User: The site on this bacterial IS3/IS911 family transposase mixes positively charged lysines and arginines with exposed aromatic rings and glycines. How can a small binder satisfy the charges while covering the nonpolar surface?

The target is: MKRKWDARTKARIVLEGLMGGCVNEICRNHELRPGLYYKWRGHFLEHCHLIFEEQPRAPSQSDLAVENEKLKRLVGELTLELNKGGSLR

The starting minibinder, of 93 residues, is: SLSRAEIERKIEAIAEILKREAERRGVAGSVTVEEIAAAVREIVYGYESADGAMFAFYEYAPELLGLPDSASDEDPPEPLDQAMDILSEIYAQ

Predicted starting complex, target first:
Amino acid sequence: MKRKWDARTKARIVLEGLMGGCVNEICRNHELRPGLYYKWRGHFLEHCHLIFEEQPRAPSQSDLAVENEKLKRLVGELTLELNKGGSLR
Amino acid sequence: SLSRAEIERKIEAIAEILKREAERRGVAGSVTVEEIAAAVREIVYGYESADGAMFAFYEYAPELLGLPDSASDEDPPEPLDQAMDILSEIYAQ
């Protein structure tokens, strides 16, 4: 079975080369073709700024459903407050 | 070390590989082998290290071939590997 690389391992391998390691040796040690290394390095450098952002991607449908349920509960609570004499909390 | 003529033959070989693959993928447009070779030549003579040249090549060639940016575990297309092997021979001193 071909080994699958997890994200932390890919980042570490890319960083070994960026920090001055010999890419040919790095690739040999990880049984990695140099082309795949440079593909990951390009992807890493293109997107590494995202680790400094707070939710860079759009919410999933699951995330939206959760938020919709929270909003429905809030509206319901406010409606009950209004019906009981208009005091808002 | 490699002569200038040998380096130029390798640049042309890389350009032909890339042009053929771009044609196979239907993304060649009007780009010529001469234009690809000029870009590869700028990489070869613009970088003193294999690492710099390889990275510059990987900024150029996937875009030429219409390949999407990806973090996957799939190796790049074989023609890219062939081109990179030739490029590495220039720096194998």
């Amino acid at each position: 079975m071909k080994r699958k690389w997890d994200a932390r391992t890919k980042a570490r391998i890319v960083l070994e080369g960026l920090m001055g390691g010999c890419v040919n040796e790095i690739c040999r040690n990880h049984e990695l073709r140099p082309g795949l290394y440079y593909k990951w390095r390009g992807h890493f450098l293109e997107h590494c700024h995202l680790i400094f952002e707070e939710q860079p991607r759009a919410p999933s449908q699951s995330d939206l459903a959760v938020e919709n349920e929270k909003l429905k509960r809030l509206v319901g609570e406010l409606t009950l407050e209004l019906n009981k004499g208009g005091s808002l909390r | 070390s490699l002569s200038r003529a040998e380096i130029e033959r390798k640049i042309e070989a890389i350009a032909e590989i890339l042009k053929r693959e771009a044609e196979r993928r239907g993304v060649a447009g009007s780009v010529t082998v001469e234009e690809i070779a000029a870009a590869v030549r700028e990489i070869v003579y613009g970088y003193e290290s294999a690492d710099g040249a390889m990275f510059a090549f990987y900024e150029y060639a996937p875009e030429l071939l219409g390949l999407p940016d990806s973090a996957s575990d799939e190796d790049p297309p074989e023609p890219l590997d062939q081109a990179m092997d030739i490029l590495s021979e220039i720096y194998a001193q």

Reply: It divides the work. Its third helix lies against target Tyr38, a long loop runs past target Trp5, Lys10, Lys39 and His43, and its fourth helix reaches target Arg33 and Gly35. These structures and all effects on binding are a prediction model's estimates, presumably sensible but never measured. Each mutant is compared with the parent, the best binder so far.

User: What about F55L, S70Q and D73E? Binder Phe55 rests on target Tyr38, Arg41, Gly42 and Leu45, and Ser70 grazes target Lys39 and His43. Asp73 pairs with target Lys10 and hydrogen-bonds to the Trp5 backbone.

Reply: This mutant is predicted to bind far worse, with no reliable placement on the target. Losing the ring or lengthening the acid may spoil the fit, but the effects cannot be separated.

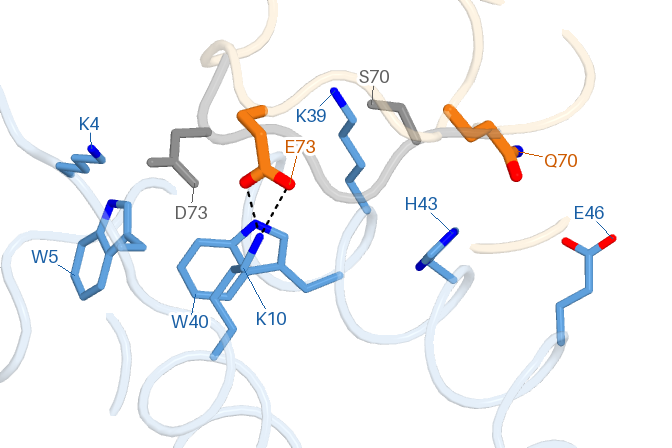
D73E and S70Q near target Trp5, Lys10 and His43, with old side chains gray, new ones orange and target residues blue. Throughout, dashed lines are the polar contacts of just the one model drawn; the text follows the consensus of the predictions, so the two can differ.

User: And D69S with M84F? Binder Asp69 hydrogen-bonds to target His43 and His47, while Met84 covers target Gly35 and Tyr38.

Reply: The pair is predicted to bind better and becomes the parent. Ser69 hydrogen-bonds to target His43 and Glu46, Phe84 additionally covers target Pro34, and binder Asp85 pairs with target Arg33. Removing a negative charge beside Glu46 could help, as could the broader ring.

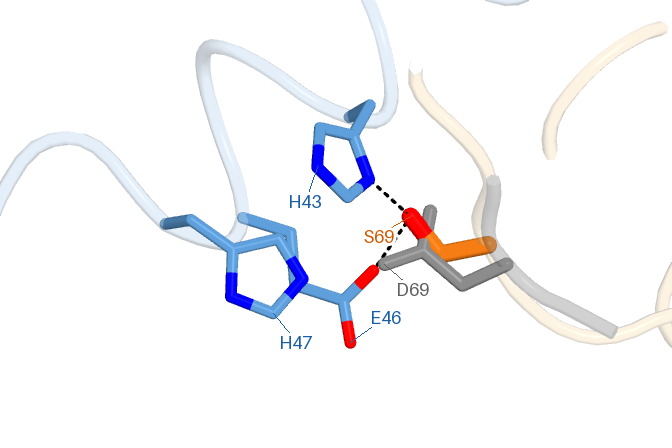
D69S beside target His43, Glu46 and His47.

User: What do A71T, D73K and P76T do? Besides Asp73, they replace Ala71, which touches target His43 and bonds through its backbone to Lys10, and Pro76, which sits on target Gly35 and Leu36.

Reply: By the model, binding is far less likely, and no dependable pose emerges. A lysine facing target Lys10 plausibly turns attraction into repulsion, though the threonines may contribute.

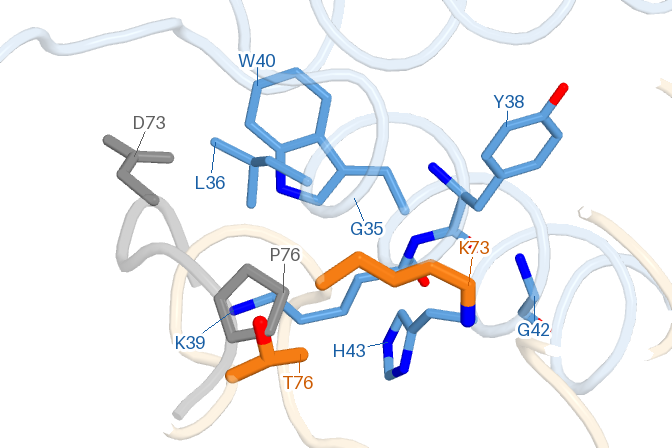
D73K and P76T overlaid on the parent's pose, near target Gly35, Leu36 and Lys39.

User: Consider D51Y, E74R and D81N. Asp51 bonds to target Tyr38 and Arg41, the Glu74 backbone to target Lys39, and Asp81 pairs with target Arg33.

Reply: The mutant is predicted to bind far worse, and its position is uncertain. Stripping acids and adding an arginine probably suits this basic surface poorly.

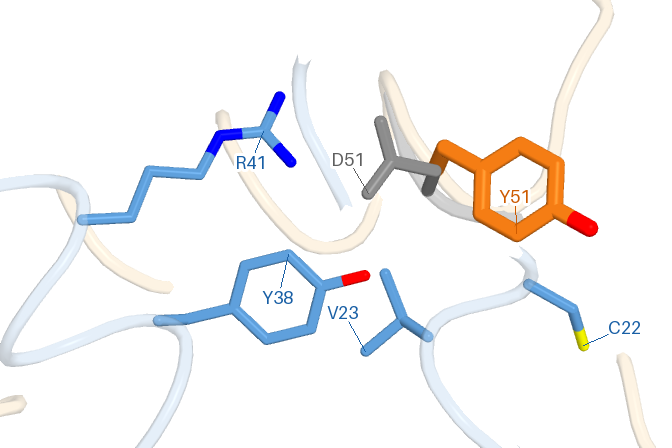
D51Y overlaid on the parent's pose, beside target Tyr38 and Arg41.

User: How about P76V alone, replacing the proline over target Gly35 and Leu36?

Reply: It is predicted to bind worse. Valine keeps target Gly35 but trades Leu36 for Lys39. Proline's ring restricts the backbone, which may hold the loop in a suitable shape.

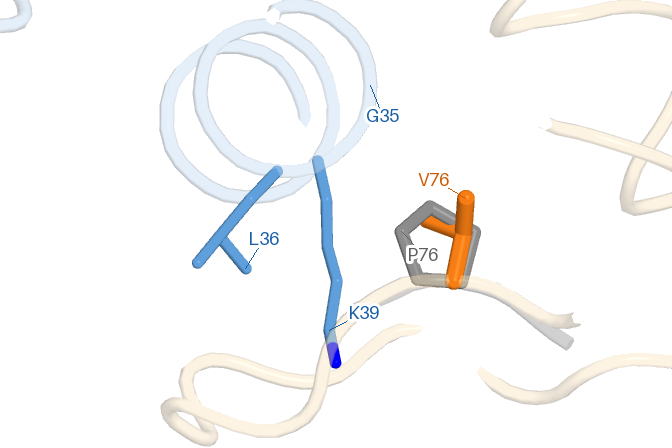
P76V with target Gly35, Leu36 and Lys39.

User: What of P62R, E63A and D75E? Binder Pro62 and Glu63 make no lasting contact, and Asp75 only brushes target Arg3, Arg33 and Leu36.

Reply: This mutant is more likely to bind, by the model, and is carried forward. Glu75 lies against target Leu36, and binder Asp73 gains contact with target Lys4. Arg62 and Ala63 stay unengaged. The longer acid may help, or removing proline may steady the third helix.

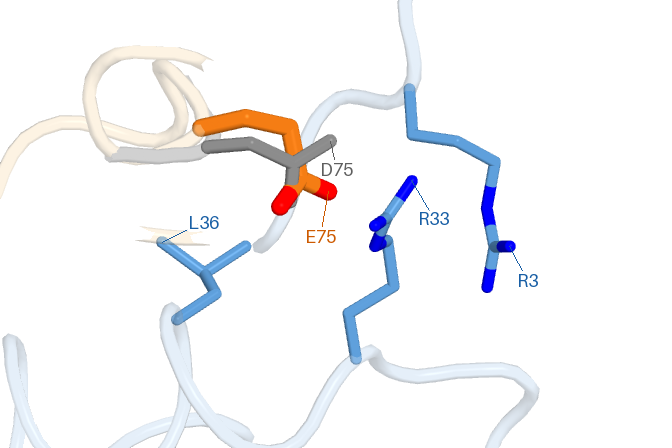
D75E near target Arg3, Arg33 and Leu36.

User: Take M54L, Y58E and F84I. All three old residues touch target Tyr38, with Tyr58 also against target Lys39 and Phe84 against target Pro34.

Reply: Predicted binding is far worse, with no trustworthy arrangement. Together these changes probably dismantle the nonpolar cover around Tyr38.

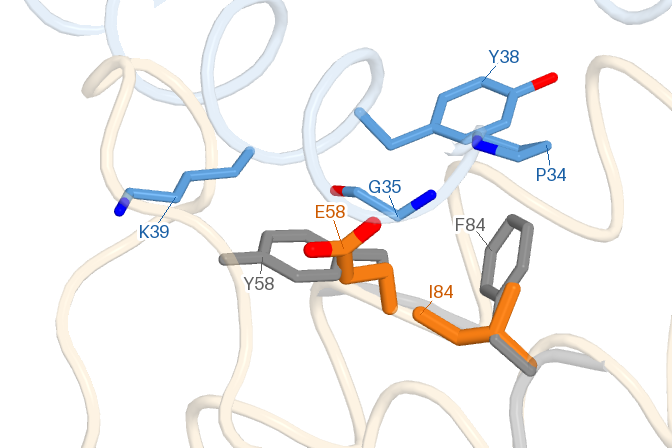
Y58E and F84I overlaid on the parent's pose, near target Pro34, Tyr38 and Lys39.

User: And Y58W, E59H and S69A? Tyr58 lies on target Tyr38 and Lys39, Glu59 grazes target Gly42, and Ser69 bonds to target His43 and Glu46.

Reply: The model makes this mutant far less likely to bind. Trp58 keeps the same partners and His59 has no stable one. Ala69 loses the serine's hydrogen bonds, and the binder's Ser70 backbone releases target His43. A loosened loop is one plausible cause.

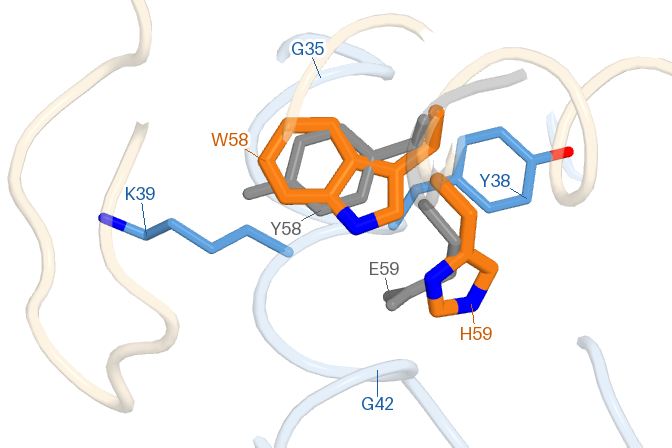
Y58W and E59H near target Tyr38, Lys39 and Gly42.

User: What happens with F55D and R62K? Phe55 spans the target patch from Tyr38 to Leu45, while binder Arg62 has no regular partner.

Reply: They are predicted to bind far worse. Asp55 forms a salt bridge with target Arg41 but abandons Tyr38, Gly42 and Leu45, and binder Asp51 loses its bond to Tyr38. A charge pair apparently cannot replace the ring's coverage.

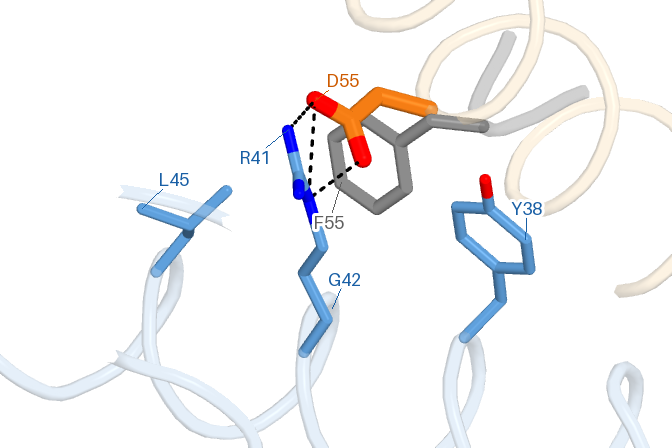
F55D among target Tyr38, Arg41, Gly42 and Leu45.

User: Suppose F55Y comes with A71L and D81P, changing that same ring, the alanine on target His43 and the acid paired with target Arg33.

Reply: Binding is far less likely, by the model, which settles on no clear pose. The added hydroxyl or leucine might crowd the interface, and proline might distort the fourth helix.

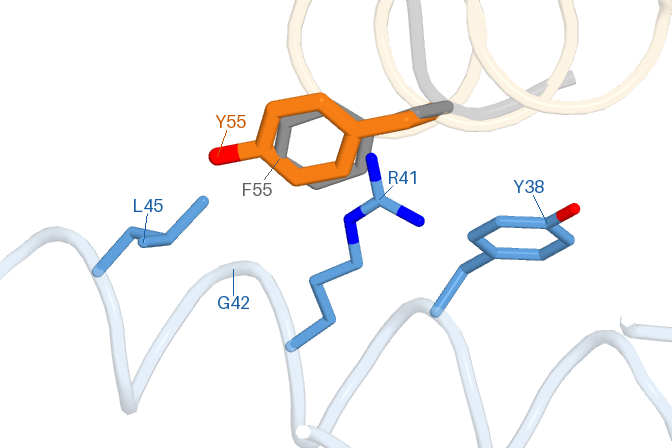
F55Y with target Tyr38, Arg41, Gly42 and Leu45.

User: What about D73F by itself? Asp73 now touches target Lys4 and Trp5, bonds to the Trp5 backbone and pairs with Lys10.

Reply: That single mutation is predicted to bind far worse, leaving no credible complex. Phenylalanine can neither accept the backbone hydrogen bond nor form the salt bridge, suggesting that this aspartate anchors the loop.

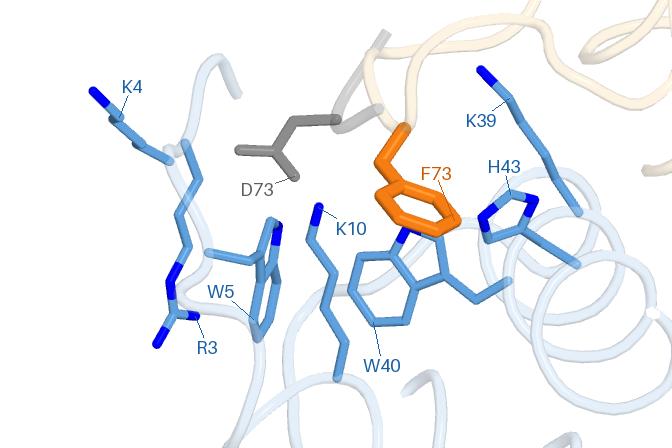
D73F near target Lys4, Trp5 and Lys10.

User: How do E48S, E59L and D81E fare? Binder Glu48 has no stable contact, Glu59 skims target Gly42, and Asp81 pairs with target Arg33.

Reply: Predicted binding is about the same, so the parent stays. Glu81 lies along target Arg33 and bonds to the Gly35 and Leu36 backbone, while Leu59 grazes target Glu46. Binder Arg62 and Glu78 gain salt bridges to target Glu46 and Arg33 respectively, but Glu75 leaves target Leu36. Gains and losses may cancel.

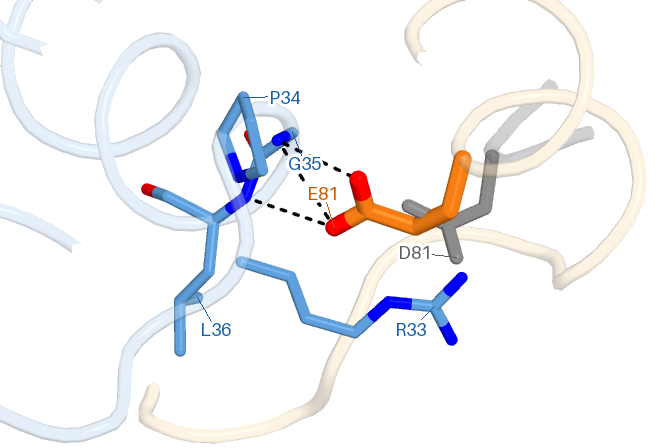
D81E beside target Arg33, Gly35 and Leu36.

User: And S88Q? Ser88, on the binder's fourth helix, makes no consistent contact.

Reply: It is predicted to bind better, giving a new parent. Gln88 hydrogen-bonds to target Asn24, probably because its longer side chain spans a gap that serine cannot. Binder Pro76 also gains contact with target Lys39, and Phe84 with target Gly35.

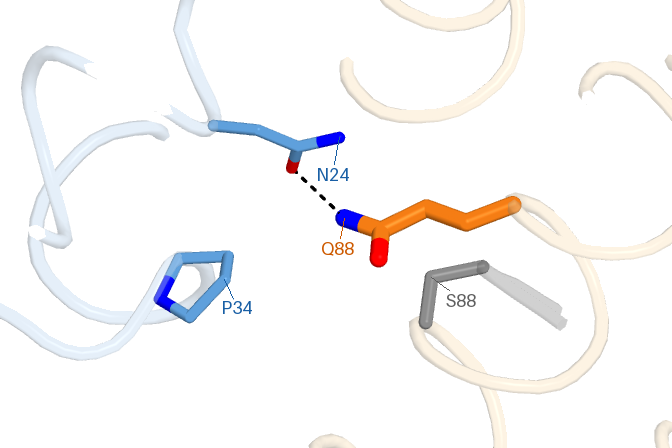
S88Q with target Asn24 and Pro34.

User: What follows from F55L, E74I and D81G? Phe55 covers the target's Tyr38 patch, the Glu74 backbone bonds to target Lys39, and Asp81 pairs with target Arg33.

Reply: The mutant is far less likely to bind, by the model. Leu55 keeps target Tyr38 and Arg41 but misses Gly42 and Leu45. Ile74 preserves the backbone bond, Gly81 loses contact, and binder Phe84 leaves target Pro34. Reduced coverage and a more flexible fourth helix could both matter.

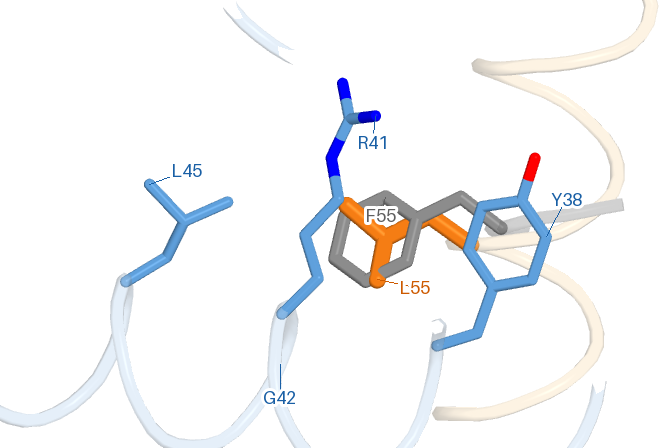
F55L facing target Tyr38, Arg41, Gly42 and Leu45.

User: What does P77E do? Pro77 sits in the binder's loop without persistently touching the target.

Reply: It is predicted to bind worse. Glu77 finds no partner either, and binder Ser70 and Pro76 lose their contacts with target His43 and Lys39 respectively. This proline may work indirectly by shaping the loop.

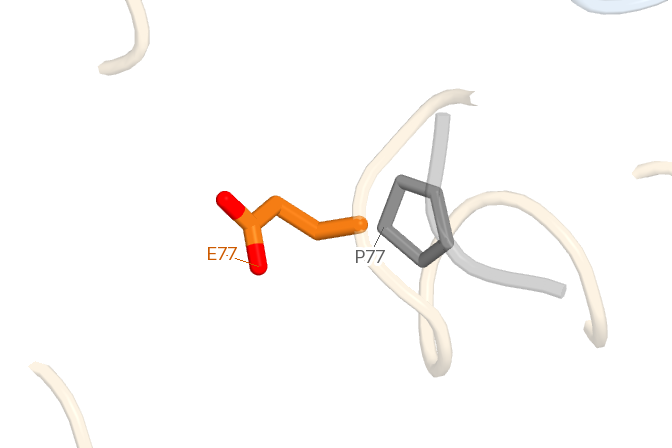
P77E, with no target residue near enough to draw.

User: Consider G52E, D81E and A83G. Of the old residues, only Asp81 engages the target, at Arg33.

Reply: The predicted binding is essentially unchanged, and the parent is kept. Glu81 rests on target Arg33 and bonds to the Gly35 backbone. Binder Glu78 takes over the Arg33 salt bridge, while Glu75 leaves target Arg33 and Leu36. It looks like an even exchange.

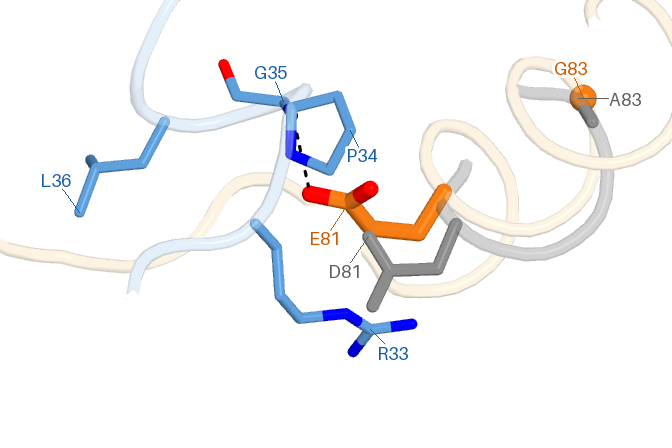
D81E and A83G near target Arg33 and Gly35.

User: How about Y47T, Y58E and P76F? Binder Tyr47 has no lasting contact, Tyr58 lies on target Tyr38 and Lys39, and Pro76 on target Gly35, Leu36 and Lys39.

Reply: This combination is predicted to bind far worse and cannot be placed reliably. Losing either the Tyr58 ring or the loop proline is a plausible cause.

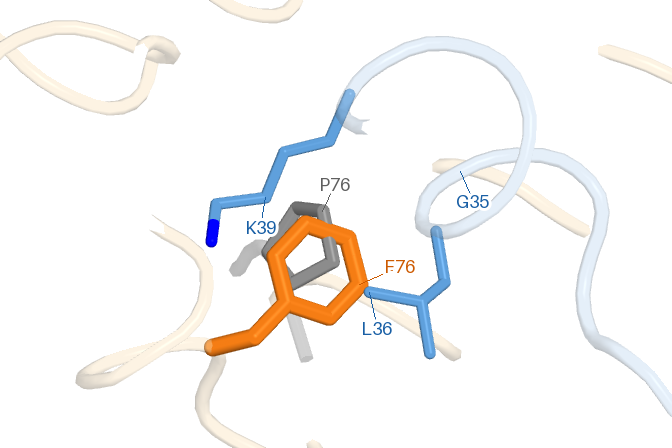
P76F beside target Gly35, Leu36 and Lys39.

User: And S72L with D73W? Ser72 bonds to target Lys39 and Trp40 through its backbone and to Lys39 through its hydroxyl. Asp73 holds target Trp5 and Lys10.

Reply: By the model, the pair is far less likely to bind, with no convincing pose. Bulky nonpolar groups probably disrupt this close polar network.

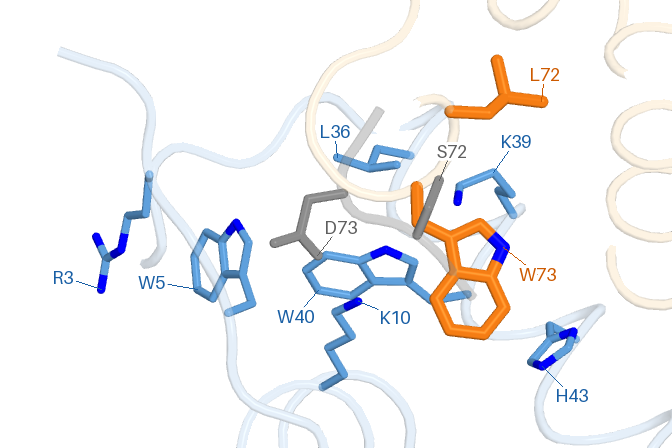
D73W and S72L near target Trp5, Lys10, Lys39 and Trp40.

User: What about V27G, D81E and A83G? Binder Val27, in a loop, and Ala83 have no regular contact, while Asp81 pairs with target Arg33.

Reply: This mutant is predicted to bind better and becomes the parent. Again Glu81 meets target Arg33 and the Gly35 backbone, binder Glu78 pairs with Arg33, and Glu75 disengages. The same rearrangement brings no gain when G52E stands in place of V27G, so the contacts do not explain the improvement.

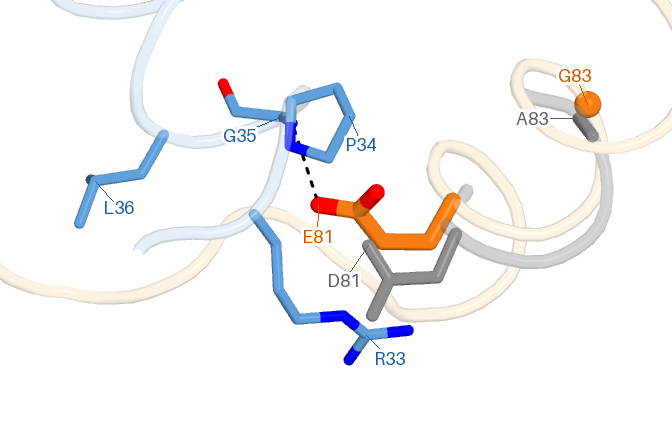
D81E and A83G with target Arg33, Pro34, Gly35 and Leu36.

User: Which design comes out best overall?

Reply: That latest parent, which is predicted to bind far better than the start and has a confidently modelled interface. It carries V27G, P62R, E63A, D69S, D75E, D81E, A83G, M84F and S88Q.

Its sequence is: SLSRAEIERKIEAIAEILKREAERRGGAGSVTVEEIAAAVREIVYGYESADGAMFAFYEYARALLGLPSSASDEEPPEPLEQGFDILQEIYAQ

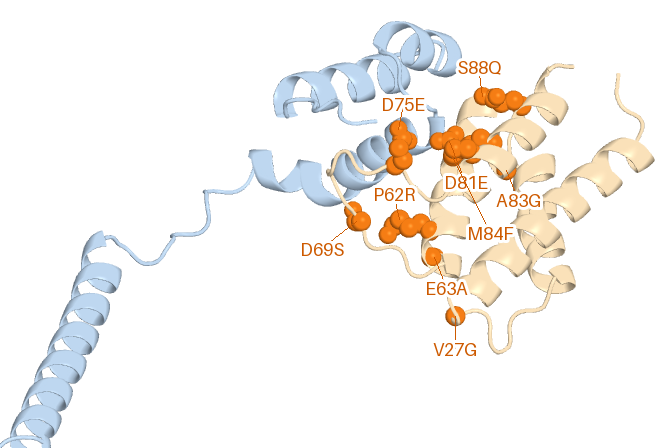
The final complex, with the target pale blue, the binder pale orange and side chains that differ from the start as orange spheres.

User: So what does this target want from a binder?

Reply: The predictions favor a nonpolar, largely aromatic cover around target Tyr38, supplied by binder Met54, Phe55, Tyr58 and Phe84. Around it they favor acids facing basic residues: Asp51 for target Arg41, Asp73 for target Lys10, and Glu78 and Glu81 near target Arg33.

In the binder's loop, they favor small residues, with Ser69, Ala71 and Ser72 making side-chain or backbone hydrogen bonds, and prolines at 76 and 77. At the edge, Gln88 provides a polar side chain long enough to reach target Asn24.

The evidence is cleanest for binder positions 73, 76, 77 and 88, each mutated alone; the rest is inferred from contacts and combined mutations. The predictions argue against shrinking or charging the rings at 55 and 58, putting bulky residues at 71 to 73, replacing those loop prolines, and stripping away the acids that meet the target's positive charges.